# Reshaping a minibinder against a cyanobacterial STAS/SEC14 protein

An arginine stands beside a stretch of leucine and isoleucine side chains on the largely helical site of this target, a STAS/SEC14 domain-containing protein from Cyanophyceae. The binder has 73 residues and three helices, and every swap is made in the binder. All structures and binding changes here are computed predictions, not laboratory observations.

Target sequence: MLKTFHRGRHLIWYDDILRDTRQLLKVINELSDADLGQFIEGALLVRARRRAPALPSEETALLLEINQGIPTDLRDRYQGLLEKRDEGALTDAEYAELLESNEQIEAIGVKRIEALAELATIRQVPLLKLMEDLGIQSPGVRS

Starting binder: DEEEEEKLIQALLNFLSDDPDIGEGDPFYQIFRRVFREYFERNSELDPRDFVEIVKEYREEVRELLKEEHEQR

Modelled complex:
């Protein structure tokens, strides 16, 4: 009797997973923009780990750093300041802000390129080949 | 070869900026290409860590450009 119930739980479990996913999406929809951004970064990291489940833990950490993006607010602020600079409209305070933003973006970029270079060394492939394998390309290259 | 080099320059700069629209008309692209080529001429073979140094040199030149423009105002 009890063993027959155990076999049926596999089908119910699939239904529970599908329902849990819909509930998760409802919760995600209620997140603030900042919390949603953090969730998306975490979800991308989980996906990266799943795509390469046999990777050593060292490569997983490098992939996490490589996928670190420039925070949207920082990137938008930097781009806006660059546009004002090109128009000749920056104040002295905005120039200081541009320099600070540039330093922050530089620090992120250096960490990412160091991780990319280390991963290329571990995999013994040229950097361009690794970037192509990871999907790091200009959208215009997709043709 | 020049085609492969240009692909790498484009890919690296787009990666660093999170901006797929940076191209040859952009002053930062021109700075990066020059730094990349000068480094390559000084070093007959490049490994992946050499690209880290190229990026650091590039960002330093951008920083100095922005500082000089501010001081001249």
């Amino acid at each position: 009797m009890l063993k027959t119930f155990h076999r049926g739980r596999h089908l119910i479990w699939y239904d529970d997973i599908l329902r849990d996913t819909r509930q998760l999406l409802k919760v995600i929809n209620e997140l603030s923009d900042a919390d949603l951004g953090q969730f998306i970064e975490g979800a991308l990291l989980v996906r990266a780990r799943r795509r390469a489940p046999a990777l050593p833990s060292e490569e997983t950490a490098l992939l996490l750093e490589i996928n670190q993006g420039i925070p949207t607010d920082l990137r938008d602020r930097y781009q806006g300041l660059l546009e004002k600079r090109d128009e000749g409209a920056l104040t002295d305070a905005e120039y200081a802000e541009l320099l600070e933003s540039n330093e922050q973006i530089e620090a992120i970029g250096v960490k990412r390129i160091e991780a990319l270079a280390e991963l290329a060394t571990i995999r013994q492939v040229p950097l361009l080949k690794l970037m192509e394998d990871l999907g790091i390309q200009s959208p215009g290259v997709r043709s | 070869d020049e085609e492969e080099e240009e692909k790498l320059i484009q890919a690296l700069l787009n990666f660093l900026s999170d901006d797929p629209d940076i191209g040859e008309g952009d002053p930062f692209y021109q700075i990066f290409r020059r730094v990349f080529r000068e480094y390559f001429e000084r070093n007959s073979e490049l490994d992946p860590r050499d690209f880290v140094e190229i990026v650091k040199e590039y960002r330093e030149e951008v920083r100095e450009l922005l500082k000089e423009e501010h001081e001249q105002r």

## Step 1: Val52His + Arg59Lys

In binder helix 3, Val52 rests on target Ile113 and Glu114, while Arg59 hydrogen-bonds to target Asn102 and leans on Glu106. Honestly, the double mutant looks like a big step backward in the model. His52 hydrogen-bonds to Glu114 but leaves Ile113, and Lys59 keeps only Glu106. Either loss could be responsible.

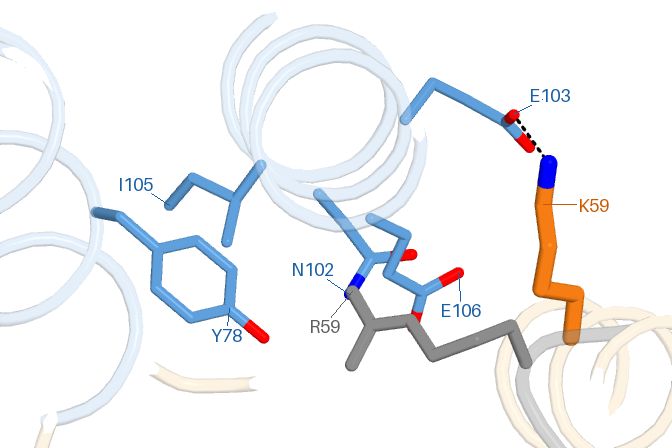
Arg59Lys near target Asn102, Glu103 and Glu106, with the old side chain gray, the new one orange and target residues blue. Each close-up shows one of several predicted models, with close polar atoms joined by dashes; some don't hold up in repeat predictions, and the text doesn't count them.

## Step 2: Phe28Leu + Val52Arg

Phe28, in helix 2, touches target Leu82, and Val52 meets target Ile113 and Glu114. Grafting these swaps onto the running best sharply loosens its predicted grip. The binder shifts, Leu28 finds no lasting partner, and Arg52 forms a salt bridge with Glu114. That bridge may be poor compensation for the lost hydrophobic packing.

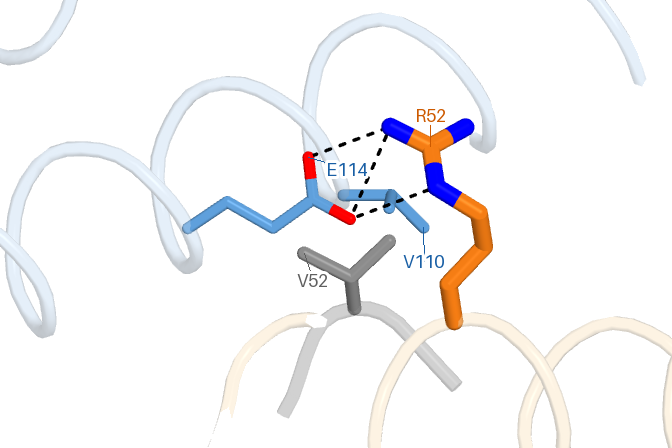
Val52Arg near target Val110 and Glu114, with the old binder overlaid on the new pose.

## Step 3: Val55Leu + Glu69Ile

In helix 3, Val55 contacts target Ile113, and Glu69 pairs with target Arg85. Predicted binding under these swaps is badly impaired. Leu55 additionally reaches target Gly109 and Val110, while Ile69 touches Arg85 without a complementary charge. Crowding at 55 or the missing salt bridge could explain the drop.

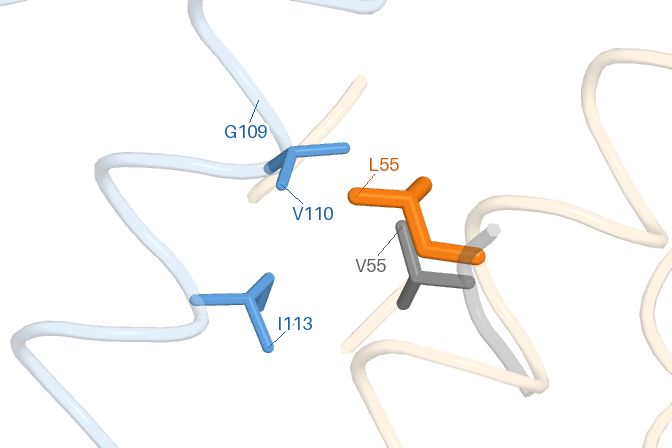
Val55Leu beside target Gly109, Val110 and Ile113.

## Step 4: Phe51Trp

Phe51, in helix 3, lies against target Leu127. Incorporating tryptophan is expected to leave affinity about the same. The larger ring still meets Leu127, suggesting spare room but little to gain. The starting design remains the running best.

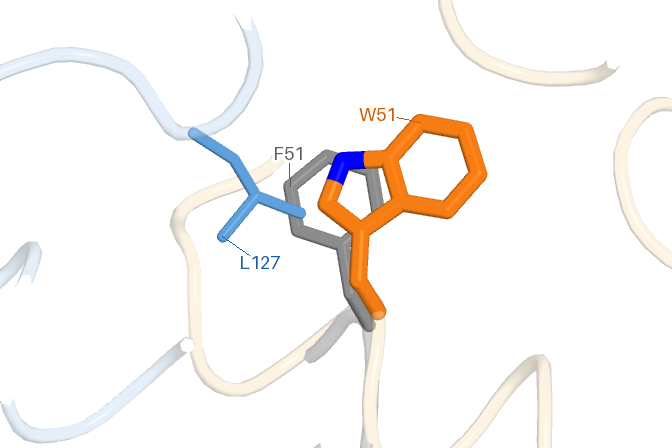
Phe51Trp beside target Leu127.

## Step 5: Asp18Tyr + Lys56Tyr

Loop residue Asp18 hydrogen-bonds to the backbone of target Ile70 and forms a salt bridge with target Arg112. Lys56, in helix 3, touches target Val110. Honestly, this mutant looks like a wash in the prediction. Tyr18 spreads over target Gly69, Ile70 and Ile105 and hydrogen-bonds to Arg112, while Tyr56 keeps Val110. New packing may simply offset the lost charge pair.

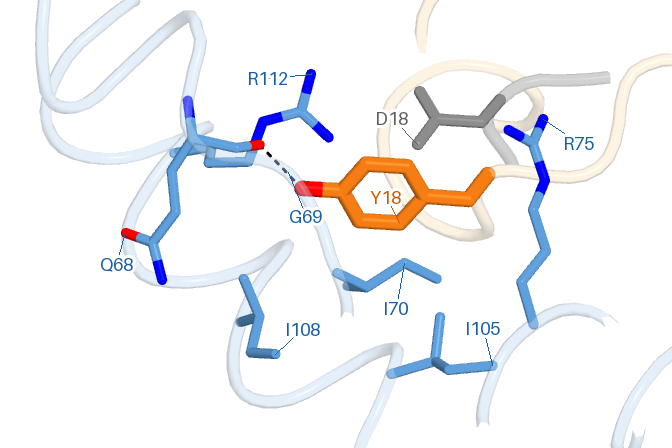
Asp18Tyr among target Gln68, Gly69, Ile70, Arg75, Ile105 and Arg112.

## Step 6: Tyr58Lys + Glu60His

Neither of these helix 3 residues has a persistent target contact. Grafting the pair onto the running best improves its modelled grip, and both swaps carry forward. The new side chains also stay clear of the target, but the binder repositions, and its Asp26 now hydrogen-bonds to target Tyr78. The benefit seems indirect and cannot be assigned to either swap.

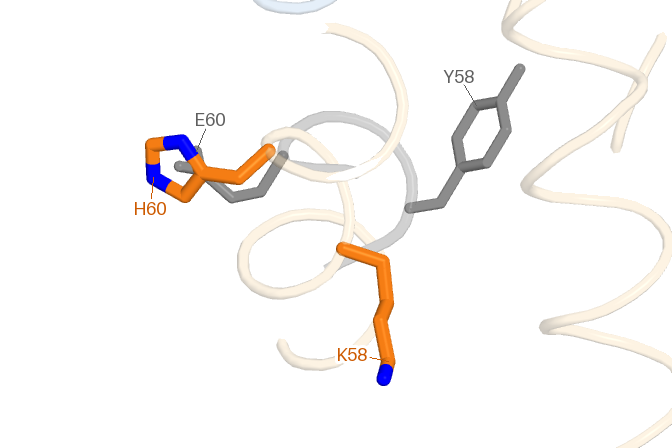
Glu60His and Tyr58Lys, with no target residue close enough to draw.

## Step 7: Ala11Asp + Asn14Ser

In helix 1, Ala11 now sits against target Gln137 and Ser138, and Asn14 grazes the same loop. Computed binding under these swaps is severely impaired. Asp11 hydrogen-bonds to the Ser138 backbone, while Ser14 loses touch. Partly burying a charge may cost more than that bond returns, though the swaps are not separated.

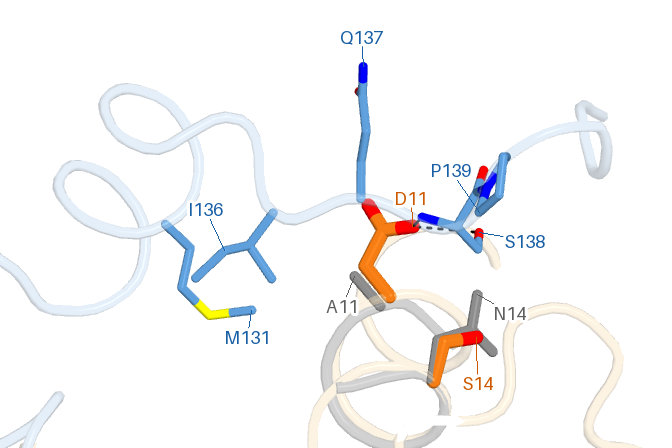
Ala11Asp and Asn14Ser near target Met131, Ile136, Gln137, Ser138 and Pro139.

## Step 8: Val55Ala

Val55 now only brushes target Val110. Incorporating alanine is predicted to reduce affinity drastically, and no reliable binding arrangement emerges. So light a contact does not explain this. Valine's size may support the helix's fit, which would also agree with the leucine result in step 3.

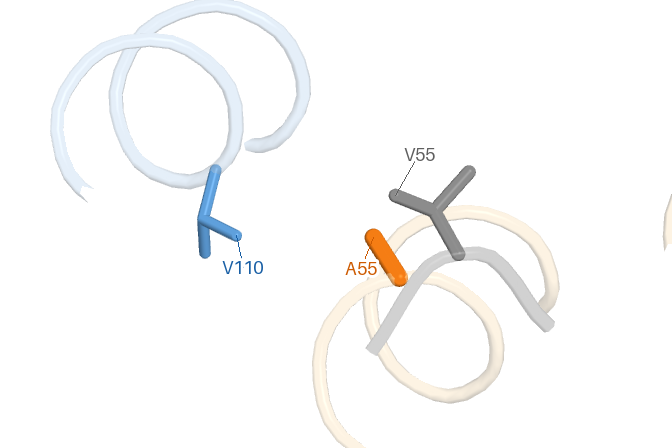
Val55Ala near target Val110.

## Step 9: Phe15Met + Leu66Ile

Phe15, in helix 1, nestles among target Ile66, Arg112, Ile113, Leu116 and Ile136. Binder Leu66, in helix 3, meets target Arg85, Leu98 and Leu99. Honestly, the modelled mutant looks like a major step backward. The binder shifts, Met15 loses target Ile66 and Ile136, and the new isoleucine only skims target Tyr95 and Leu99. Shape probably matters here as well as hydrophobicity.

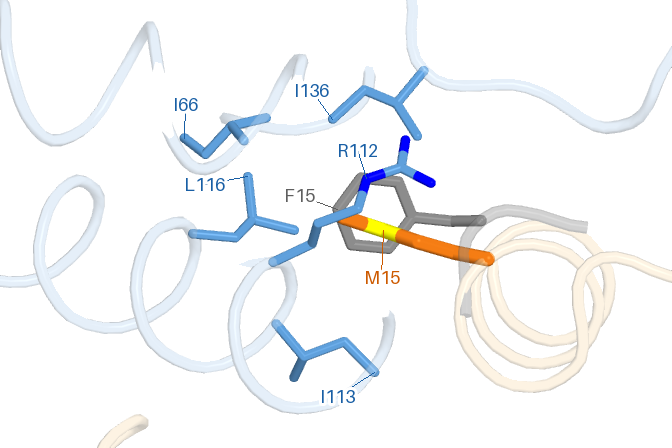
Phe15Met among target Ile66, Arg112, Ile113, Leu116 and Ile136.

## Step 10: Leu12Glu + Pro48Arg

Leu12, in helix 1, contacts target Met131, and Pro48, early in helix 3, contacts target Ala117. Grafting these swaps onto the running best greatly loosens its predicted grip. The model cannot place the binder with confidence. Both swaps bring charge to nonpolar surfaces, a plausible cause.

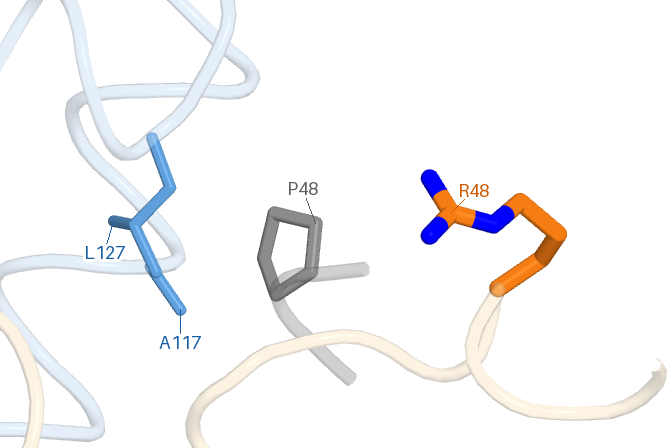
Pro48Arg near target Ala117 and Leu127, with the variant overlaid on the earlier design's pose.

## Step 11: Ser17Gln

Ser17, at the end of helix 1, lightly touches target Ile70 and Ile105. Predicted binding under Ser17Gln is improved, and the swap joins the running best. Gln17 also grazes target Tyr78 and Glu106. Its longer reach or greater helix propensity may help, but these faint contacts do not settle the reason.

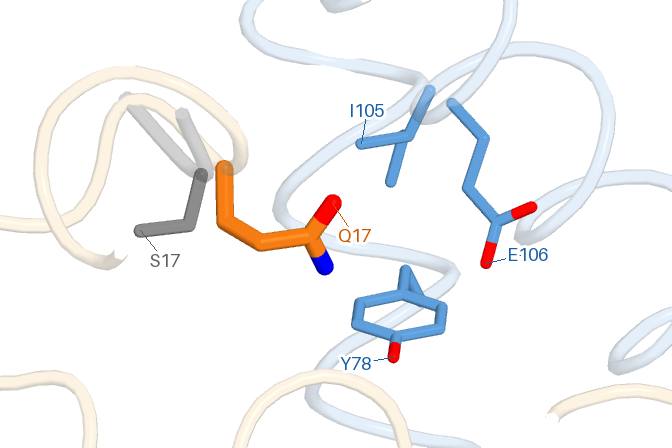
Ser17Gln near target Tyr78, Ile105 and Glu106.

## Step 12: Asp26Met + Arg49Ser

Loop residue Asp26 hydrogen-bonds to target Tyr78 and touches Leu82, while Arg49, in helix 3, just reaches target Ala117. Incorporating both swaps is expected to reduce affinity steeply. No dependable pose remains. Methionine cannot reproduce aspartate's hydrogen bond, a possible cause, although Arg49Ser may contribute.

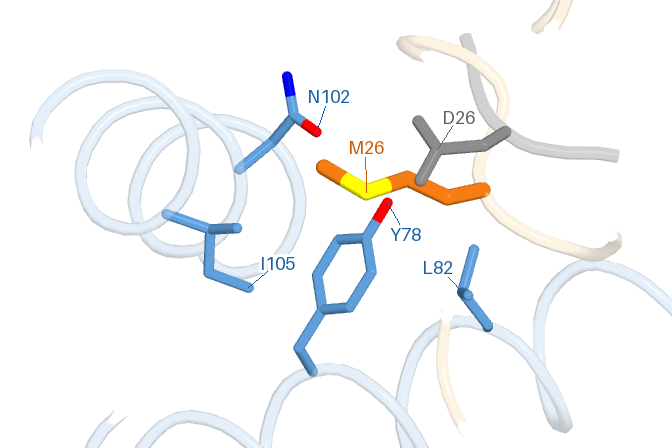
Asp26Met near target Tyr78, Leu82, Asn102 and Ile105.

## Step 13: Asp18Gly

Asp18 touches and hydrogen-bonds to target Ile70, and its backbone bonds to target Arg75. Honestly, the glycine mutant looks like a step backward in the model. Only the Arg75 bond survives at this position. Since tyrosine was tolerated in step 5, a side chain that reaches Ile70 may matter more than negative charge.

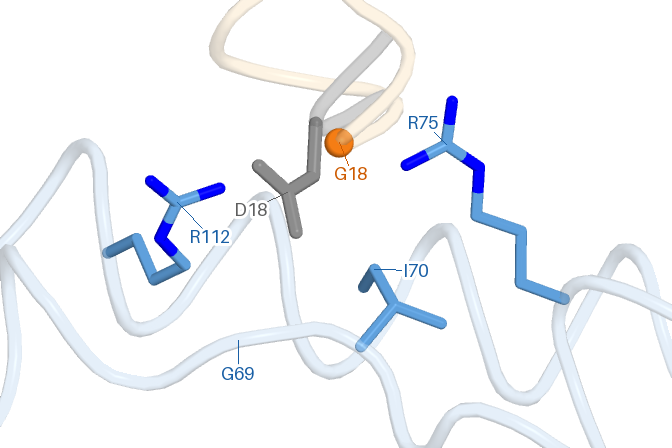
Asp18Gly near target Gly69, Ile70, Arg75 and Arg112.

## Step 14: Ile31Val

Ile31, in helix 2, makes no sustained target contact. Grafting valine onto the running best leaves its predicted grip essentially unchanged. Val31 also stays off the interface, so the small trim presumably disturbs little. It is not kept.

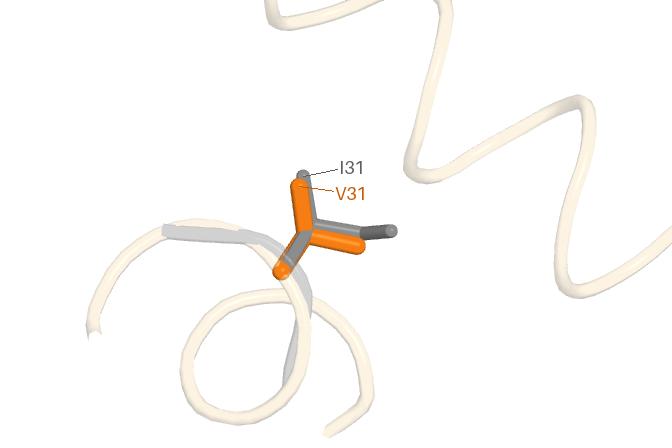
Ile31Val, with no target residue near enough to show.

## Step 15: Glu69Asp

Glu69 forms a salt bridge with target Arg85. Modelled binding under Glu69Asp is preserved. The shorter acid keeps the bridge, suggesting that charge counts for more than length here. The running best retains glutamate.

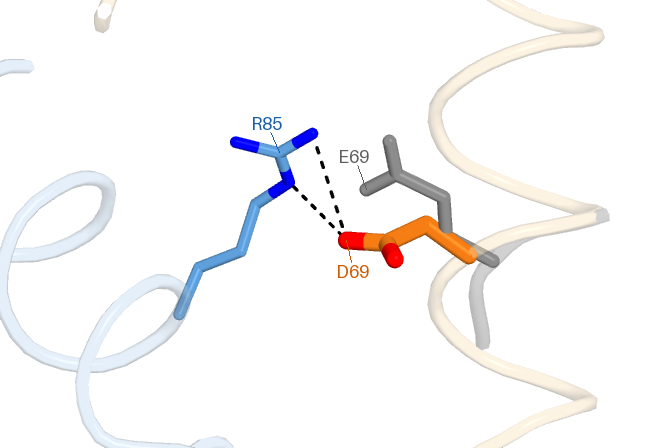
Glu69Asp beside target Arg85.

## Step 16: Phe28Ala + Glu69Asp

Phe28 now rests on target Glu106, and Glu69 pairs with target Arg85. Incorporating both swaps is predicted to reduce affinity. Asp69 keeps the bridge, but Ala28 loses contact. Because Glu69Asp alone was neutral, removing the ring is the likely cause.

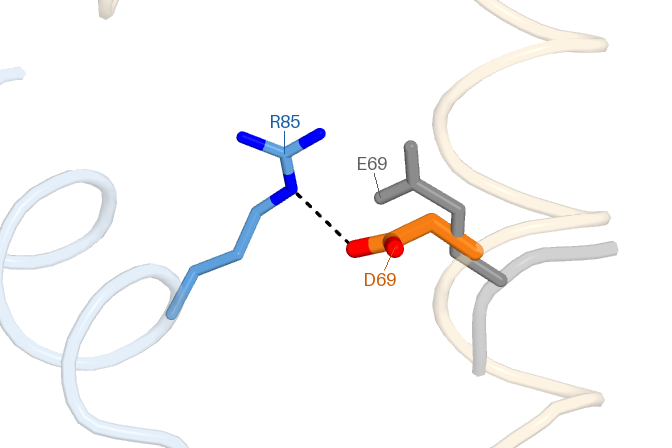
Glu69Asp shown with target Arg85.

## The final design

The overall best carries Ser17Gln + Tyr58Lys + Glu60His. It is predicted to bind far better than the start, with a confidently modelled interface.

Final binder: DEEEEEKLIQALLNFLQDDPDIGEGDPFYQIFRRVFREYFERNSELDPRDFVEIVKEKRHEVRELLKEEHEQR

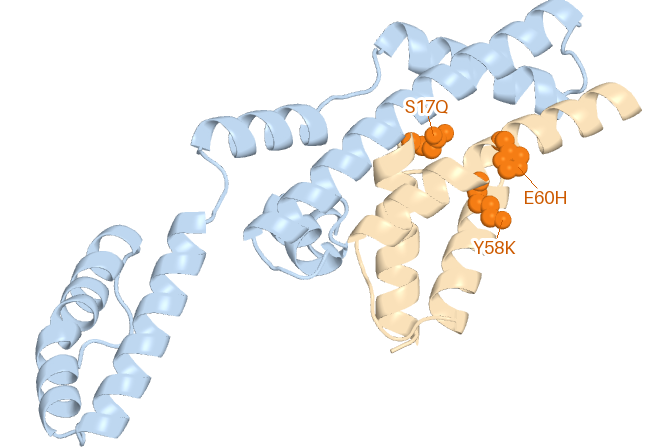
The final complex, with the target pale blue, the binder pale orange and side chains that differ from the start as orange spheres.

## What this target wants

The predictions favor a hydrophobic center: binder Phe15 in the pocket around target Ile113 and Leu116, Leu12 on target Met131, and compact Pro48 and Val52 along the neighboring surface. Position 51 accepts phenylalanine or tryptophan, while 55 does best with valine. Farther along, binder Leu66 covers target Leu98 and Leu99, and Phe28 appears to need its bulk.

Around that center, they favor a side chain at 18 that reaches target Ile70, Asp26 bonding to target Tyr78, Arg59 beside target Glu106, and either acid at 69 facing target Arg85. Glutamine at 17 and the Lys58 and His60 pair help despite little or no direct contact.

The model disfavors shrinking positions 18, 28 and 55. It also argues against charged or polar replacements at 11, 12, 48 and 52, though that evidence comes only from paired swaps.